Mutations in a minibinder against a Pseudomonas MbcA/ParS/Xre antitoxin family protein

The binder covers a surface of this Pseudomonas MbcA/ParS/Xre antitoxin family protein where strands, a helix and exposed loops meet. Structures and binding outcomes alike are computed here, and none is measured.

Target sequence: MNHLIEKRLVCRYRPLLVLPKGSTYFFDFECGEGWVDLLEGTLRLIERYAEEEKLNVRIFRVKETFGLLRIVQQGGDEMVDLIVEVTELVSGCICEICGREGNGWLQTRCDSHSTEDVSPTCGQIAENEQYIMNYAGTLGLILWFFKTDSVRWVQQKNRALGGRRPVDAMVTTEGCQAVYKLLKRLEYGVGV

Starting sequence of the 90-residue binder: MSDRSEMRFLMHASNRNIAIAESLMKQYEKNPDDKKLLKKIKKVLKIMERILKAIEEFLKENGNKDEEMKEQAELLRKEIEKVREVLKKN

The two are predicted to dock like this:
């Protein structure tokens, strides 16, 4: 991953990251830049949750493995495990190179990058703050509603999402917002 | 390290690559002369073999007690054999 992006993530999320011995600002994010916004949304939710629950979450590894974003942590509870697990599923729908909607290739890729054997730098450094906030908020709401059933629910096709699975929708800001609005309607309709 | 988190990750990776293998083999049946599809099928086979090794190591470390992981290993072994059979016909 681009060193400038890695430095920004380490600077922002240092308390969550276990840096190599002797390192001040180095953490090896062993994945493509197309997952940076997904990763940051995940870290922001973990940070917020860990603060609220008084957890000492420590992330040891962030790596692409078998086409998915693997996040290895200790110190979290069952909810942190679910945050990571749903993020790993969503990563299978996002191009690792550019962050657009990905197809089910061996390495998750969009059609434009389907033949890339390496993860070239996209040259895009600007974070999508809208996506980051909406992903973190939407995933938080999913977990609040469904608890341990969240993993099943996010993989089920949903008529309110135009037949998409929640994980397929959560690859874009608009898709995150659609899922969020669905859950807010369910919250207001619980008494119905 | 959370053993349940690693178990669930391997389950998702296995299911994803089984689905990829099924899709590629279905496309290959329609276009059996497509060498690019055949190359992709060979690649997914190697990935599934690596996942199976990781699952078997997980089971060894956990005393072969996890029934869900045992079932996943069997599903993956069957898929690997199915893919090998397709490659053998060519």

Initially, the binder's first helix runs from target R70 and E85 past F66 and L68 toward G104. Its second helix meets target F66, W105 and L106. Each design is compared with the parent sequence, the best one so far. Mutations always refer to the binder.

1. The interaction made by the S23N+I51V+N62Q variant is predicted to gain strength over the starting sequence. V51 in the second helix lies against target F66, as isoleucine did, while positions 23 and 62 have no lasting contact before or after. Binder R16 and N17 gain hydrogen bonds to the target backbone at G92 and F66, respectively, and binder E6 loses its salt bridge to target R70. The benefit may be indirect, and all three mutations enter the parent sequence.

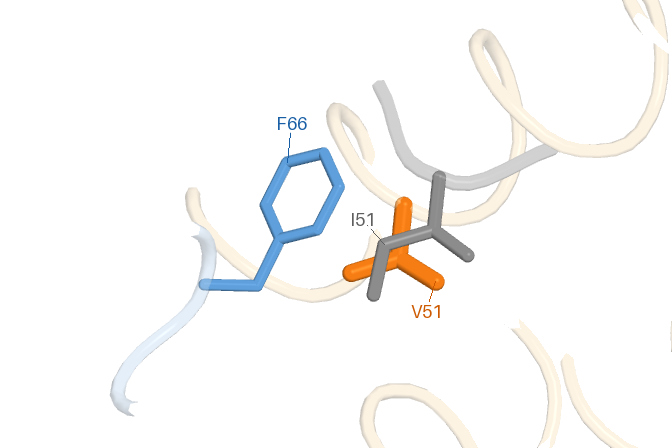
I51V beside target F66, with the old side chain in gray, the new one in orange and target residues in blue. Only one of the repeated predictions is pictured each time, with dashes for its possible hydrogen bonds; the text counts only contacts that most of the models share.

2. Computed for F9M+H12I+I47L: much weaker binding to the target. In the first helix, M9 reaches target T65 and F66 but gives up the ring's contacts with L68, R70 and E88. I12 cannot keep histidine's hydrogen bond to target E85, and L47 in the second helix moves from target F66 to L106. Binder R16 and N17 also lose their bonds to the target backbone, so the damage appears widespread.

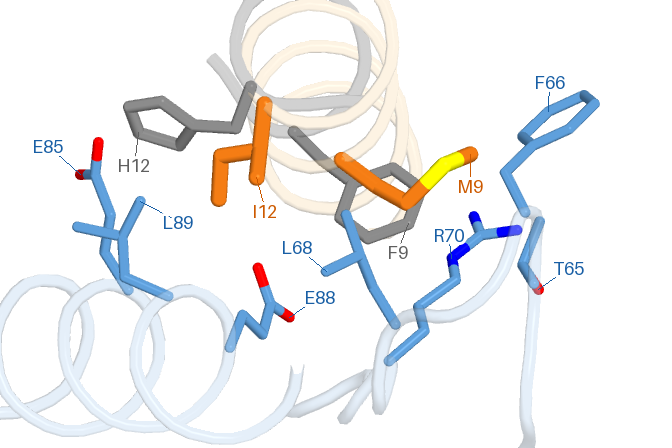
F9M and H12I with target T65, F66, L68, R70, E85, E88 and L89.

3. The R16T+V51Y variant looks like a far worse binder in the prediction, which cannot place it reliably. In the parent sequence, R16 spans target G67, L68 and G92, and V51 meets target F66. Threonine may be too short or tyrosine too bulky, but no new contacts are available to decide.

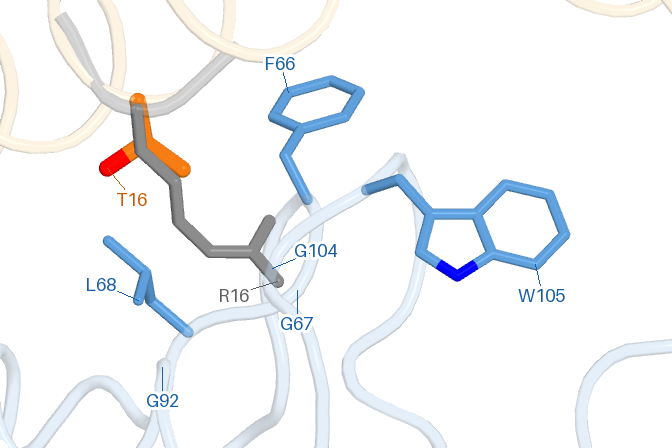
R16T with target G67, L68 and G92.

4. With F9I+I20R+I47M, predicted binding weakens sharply. I9 keeps phenylalanine's partners, and M47 adds target L106 to its F66 contact. R20 replaces a nonpolar contact at target G104 with hydrogen bonds to the backbone of N103, G104 and W105. Apart from binder N17 losing its bond to target F66, the contacts do little to explain the drop.

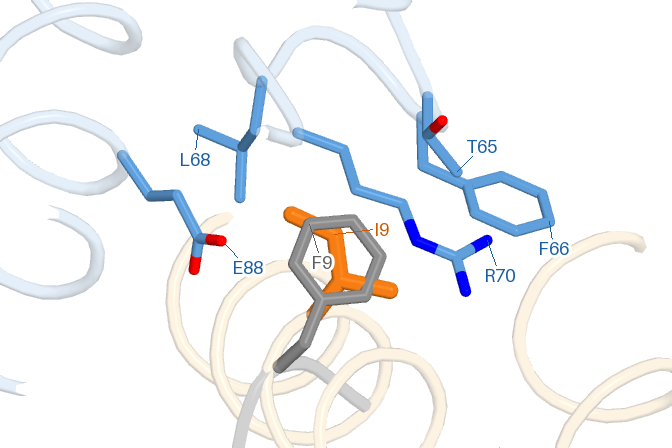
F9I with target T65, F66, L68, R70 and E88.

5. The modelled interaction of the K43R+R50Q+V51I variant keeps about the strength of the parent sequence. R43 grazes target L106, where lysine had no lasting contact, and positions 50 and 51 stay against target F66. Restoring I51 has no evident cost in this combination, suggesting that either branched side chain suits the ring. The parent sequence is retained.

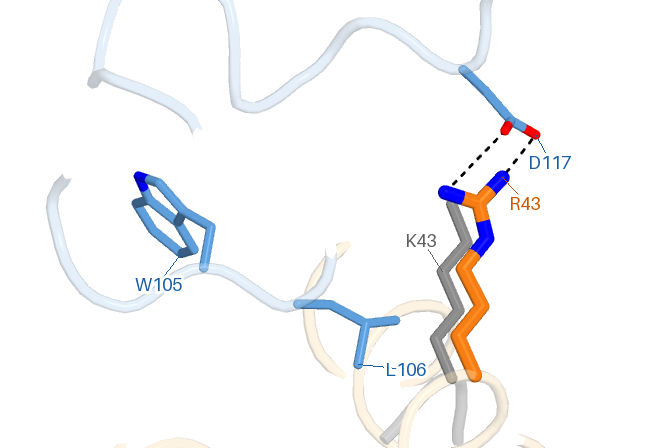
K43R with target W105, L106 and D117.

6. Computed for R16H+K40Q: tighter binding to the target. H16 keeps arginine's contacts with target G67, L68 and G92, and hydrogen bonds to T108 instead of the G92 backbone. Position 40 touches the target only lightly, before and after. Binder N23 now bonds to the backbone of target G104 and binder L24 meets target W105, while binder L10 and A54 lose close contact with target F66. The compact histidine may let the first helix settle against the loop, although its effect is not isolated. Both mutations join the parent sequence.

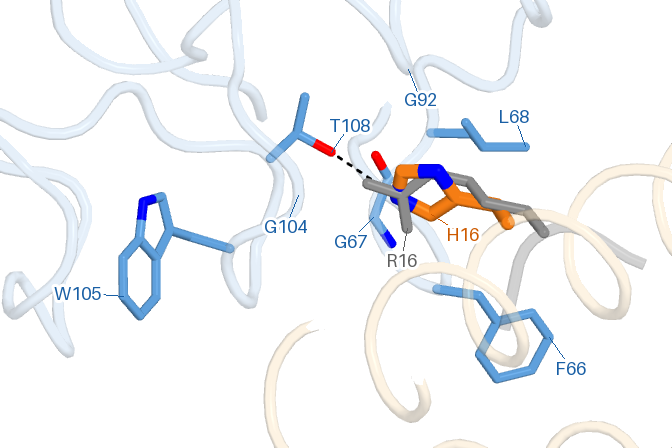
R16H with target G67, L68, G92 and T108.

7. The F9V+L24Y+I47S variant is expected to be a much worse binder, and its position on the target is uncertain. The original side chains cover target T65, L68, R70 and E88 (F9), W105 (L24) and F66 (I47). Valine and serine offer less nonpolar surface, and tyrosine may crowd the tryptophan; any of these could contribute.

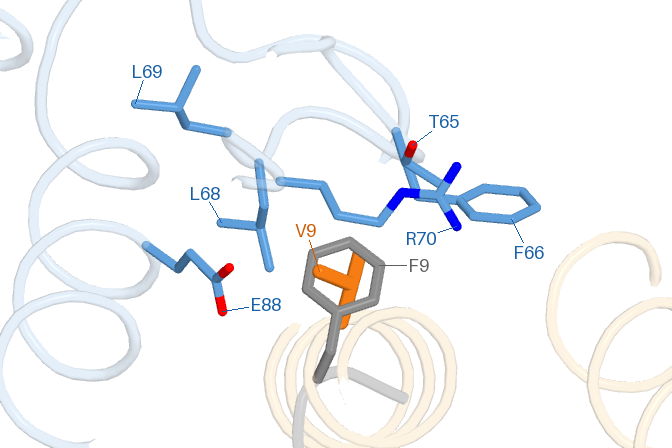
F9V with target T65, L68, R70 and E88.

8. With M1S+H12R+R50E, predicted binding holds roughly steady. R12 replaces histidine's hydrogen bond to target E85 with salt bridges to E85 and E88, but approaches the like charge of R70, which may offset them. S1 drops a faint terminal contact, and E50 only skims target F66, where arginine lay against it. None of the mutations is kept.

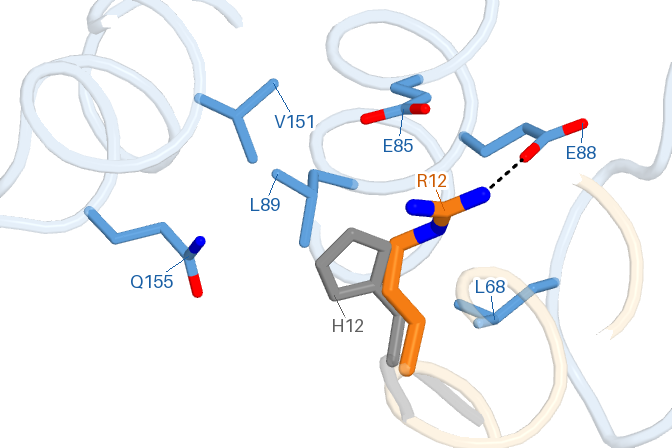
H12R with target E85, E88 and L89.

9. The interaction made by the F9R+H12F+R50K variant loses much of its predicted strength. R9 pairs with target E88 and bonds to the I71 backbone, but leaves T65 and L68 and sits close to positive R70. F12 adds a contact with target V151 while giving up the hydrogen bond to E85, and K50 stays on target F66. The new polar contacts seem a poor substitute for those lost.

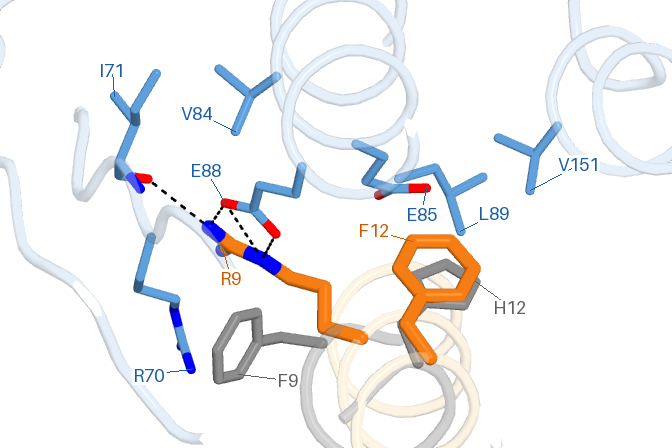
F9R and H12F with target R70, I71, E85, E88, L89 and V151.

10. Computed for M1K+K36F: essentially unaltered binding to the target. The binder's terminus shifts its faint contact from target V72 and Q74 to G76. F36 in the second helix rests on target S114 and T115, where lysine only brushed T115. A ring probably gains little on this polar edge, and the parent sequence stands.

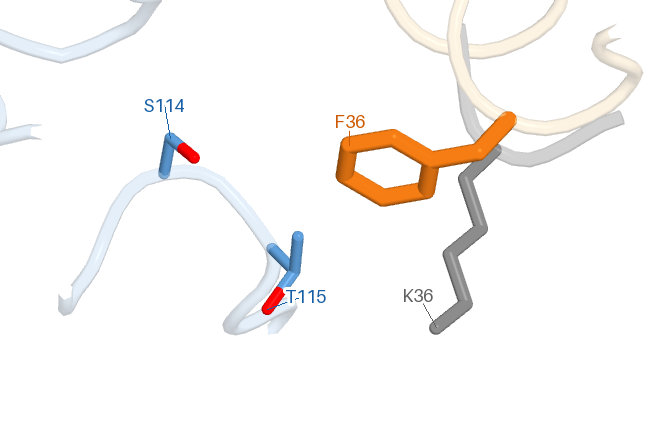
K36F with target S114 and T115.

11. The F9T+H16L+N23Y variant looks, by computation, like a far worse binder, with no dependable bound arrangement. It removes the ring over target L68 and R70, along with the side chains that hydrogen bond to target T108 (H16) and G104 (N23). With changes all along the first helix, the cause cannot be localized.

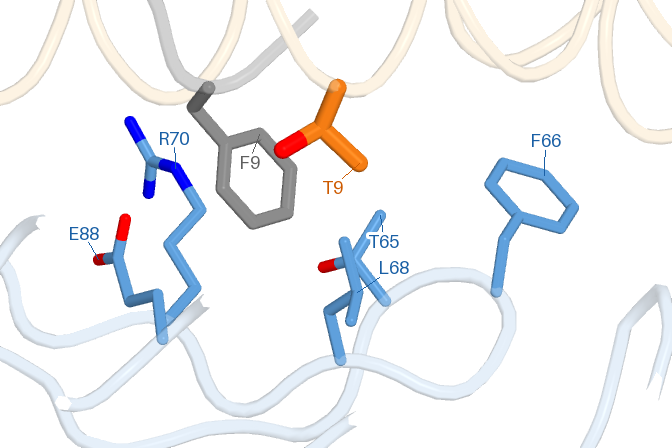
F9T with target T65, L68, R70 and E88.

12. With R8Y+A13M, modelled binding weakens greatly, and the complex is not reliably defined. Tyrosine cannot reproduce the salt bridge from R8 to target E85. A13 sits directly against target F66, where methionine may not have room. Either change could account for the loss.

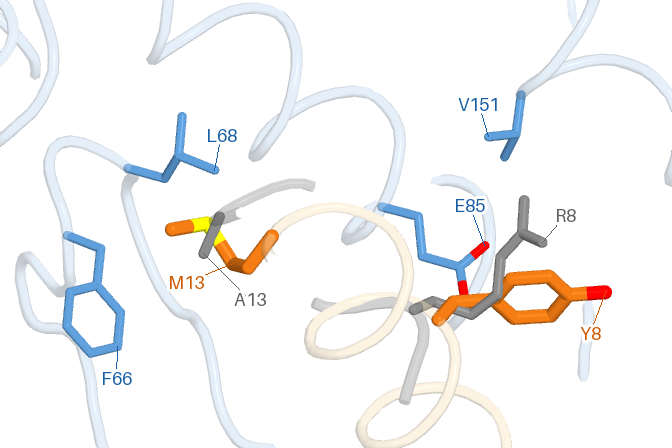
A13M and R8Y with target F66, L68, E85 and V151.

13. The interaction made by the R4K+F9H+A13E variant is predicted to fall far below that of the parent sequence, and its geometry is again uncertain. R4 has no lasting target contact to lose. The likelier causes are a more polar ring at position 9, over target L68, and a larger, charged side chain at position 13, facing target F66.

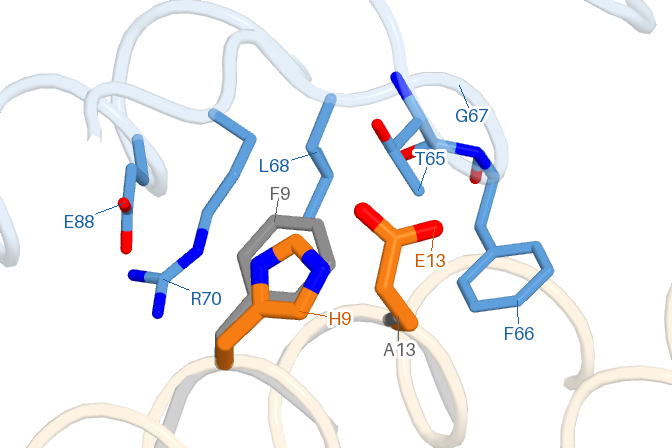
F9H and A13E, laid onto the earlier design's pose, with target T65, F66, L68, R70 and E88.

14. Computed for R4Y+L37V+K43E: about the same binding to the target. Position 4 remains free, and V37 keeps leucine's contact with target W105. E43 stays against target L106 but loses lysine's salt bridge to D117, while binder Q40 gains a bond to the L106 backbone. The bridge appears dispensable or compensated, and the parent sequence is unchanged.

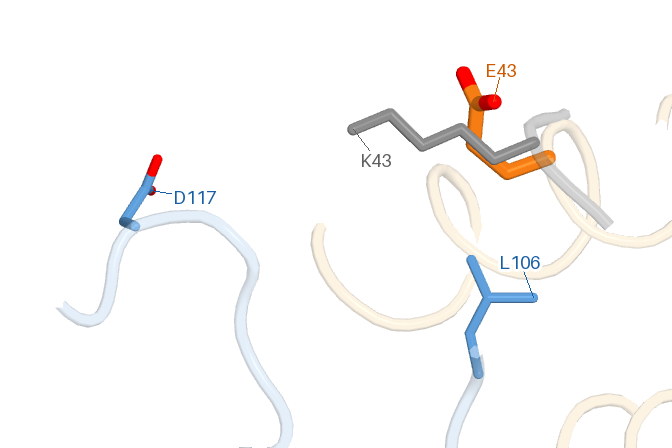
K43E with target L106 and D117.

15. The N17D+L37M variant is predicted to be a worse binder than the parent sequence. M37 preserves the contact with target W105, but D17 loses asparagine's hydrogen bond to the target F66 backbone. Aspartate is similar in size yet lacks the amide donor, making it the more plausible cause.

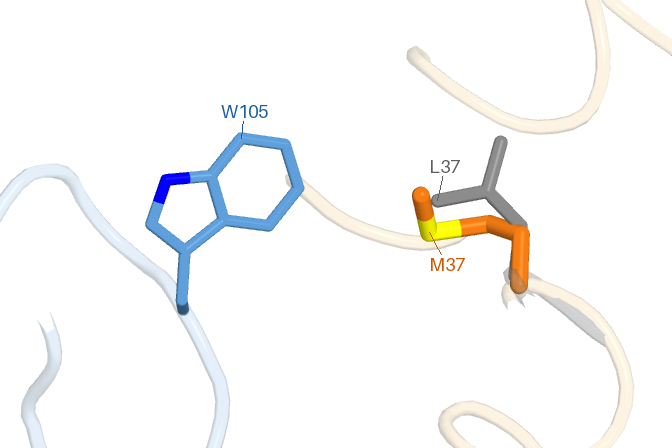
L37M with target W105.

16. With M1R+L10D+K43R, expected binding stays about level. R43 keeps lysine's contacts with target L106 and D117 and adds a hydrogen bond to Q107. The terminus now brushes target D81, and D10 touches target F66 as lightly as leucine did. These contacts appear peripheral, and the mutations are not carried forward.

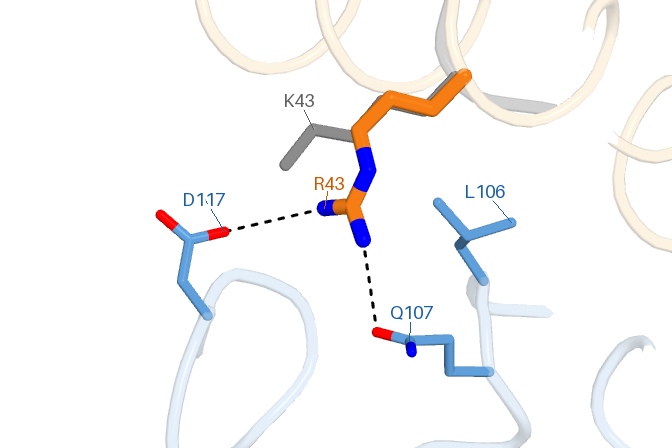
K43R with target L106, Q107 and D117.

17. The computed interaction of the R4E+N17A+V44M variant loses strength against the parent sequence. Position 4 remains out of contact, and M44 meets target L106 as valine did. A17 cannot bond to the target F66 backbone; binder I47 also leaves that residue as binder A54 reaches it, and binder N23 loosens against target G104. Together with design 15, this suggests that the N17 amide matters.

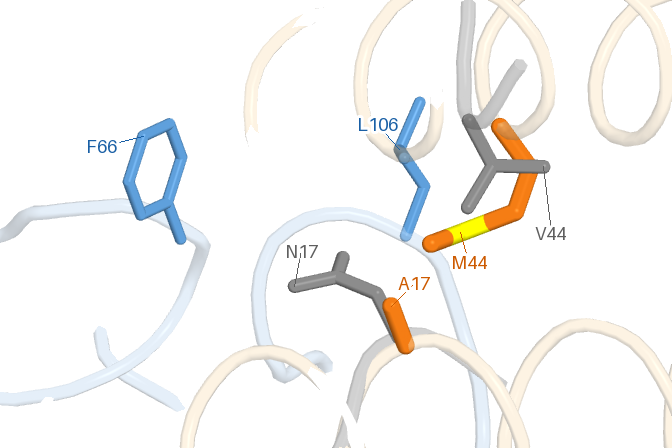
V44M and N17A with target F66 and L106.

18. Computed for N23E+K39V+R50M: little change in binding to the target. E23 loses asparagine's hydrogen bond to target G104, V39 drops a faint contact with target D117, and M50 lies against target F66 as arginine did. The G104 bond seems less important than the one made by N17. The parent sequence is kept.

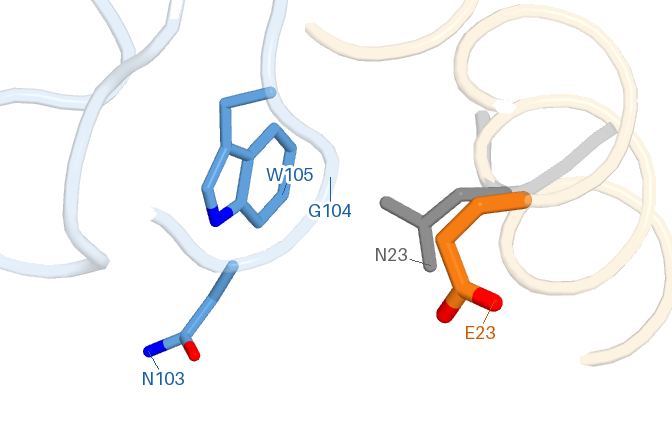
N23E with target N103, G104 and W105.

The best design overall is design 6, which carries R16H+S23N+K40Q+I51V+N62Q. It is predicted to bind better than the starting sequence, with a confidently modelled interface.

Final sequence: MSDRSEMRFLMHASNHNIAIAENLMKQYEKNPDDKKLLKQIKKVLKIMERVLKAIEEFLKEQGNKDEEMKEQAELLRKEIEKVREVLKKN

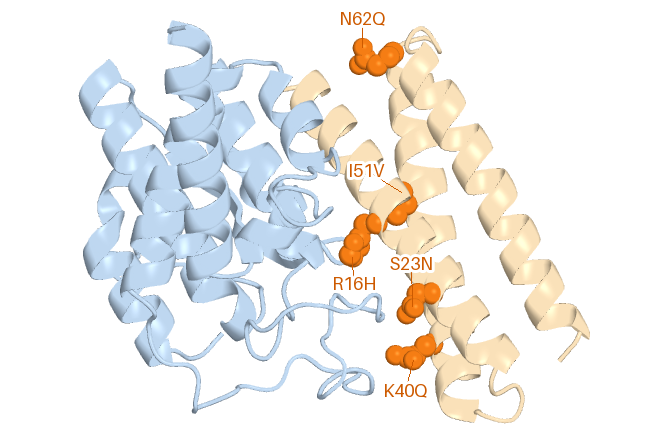
The final complex, with the target in pale blue, the binder in pale orange and side chains that differ from the start as orange spheres.

The predictions favor a first helix that combines nonpolar cover with well-placed polar groups, although no mutation is tested alone. Phenylalanine at binder position 9 covers target T65, L68, R70 and E88, and every design replacing it is predicted to bind far worse. Beside it, target E85 is suited by arginine at 8 and histidine or arginine at 12. The favored residues further along are alanine at 13 against target F66, histidine at 16 near target T108, and asparagine at 17 for the F66 backbone.

Nonpolar side chains complete the modelled interface: binder I47 and V51 on target F66, and binder I20, L24, L37 and V44 on target W105 and L106. Binder positions 1, 4, 36, 43 and 50 appear tolerant, and extra contacts at the edges bring no predicted gain. The changes to avoid are replacing F9, enlarging A13 and removing the N17 amide and, more tentatively, replacing R8 or I47 or placing threonine or leucine at 16.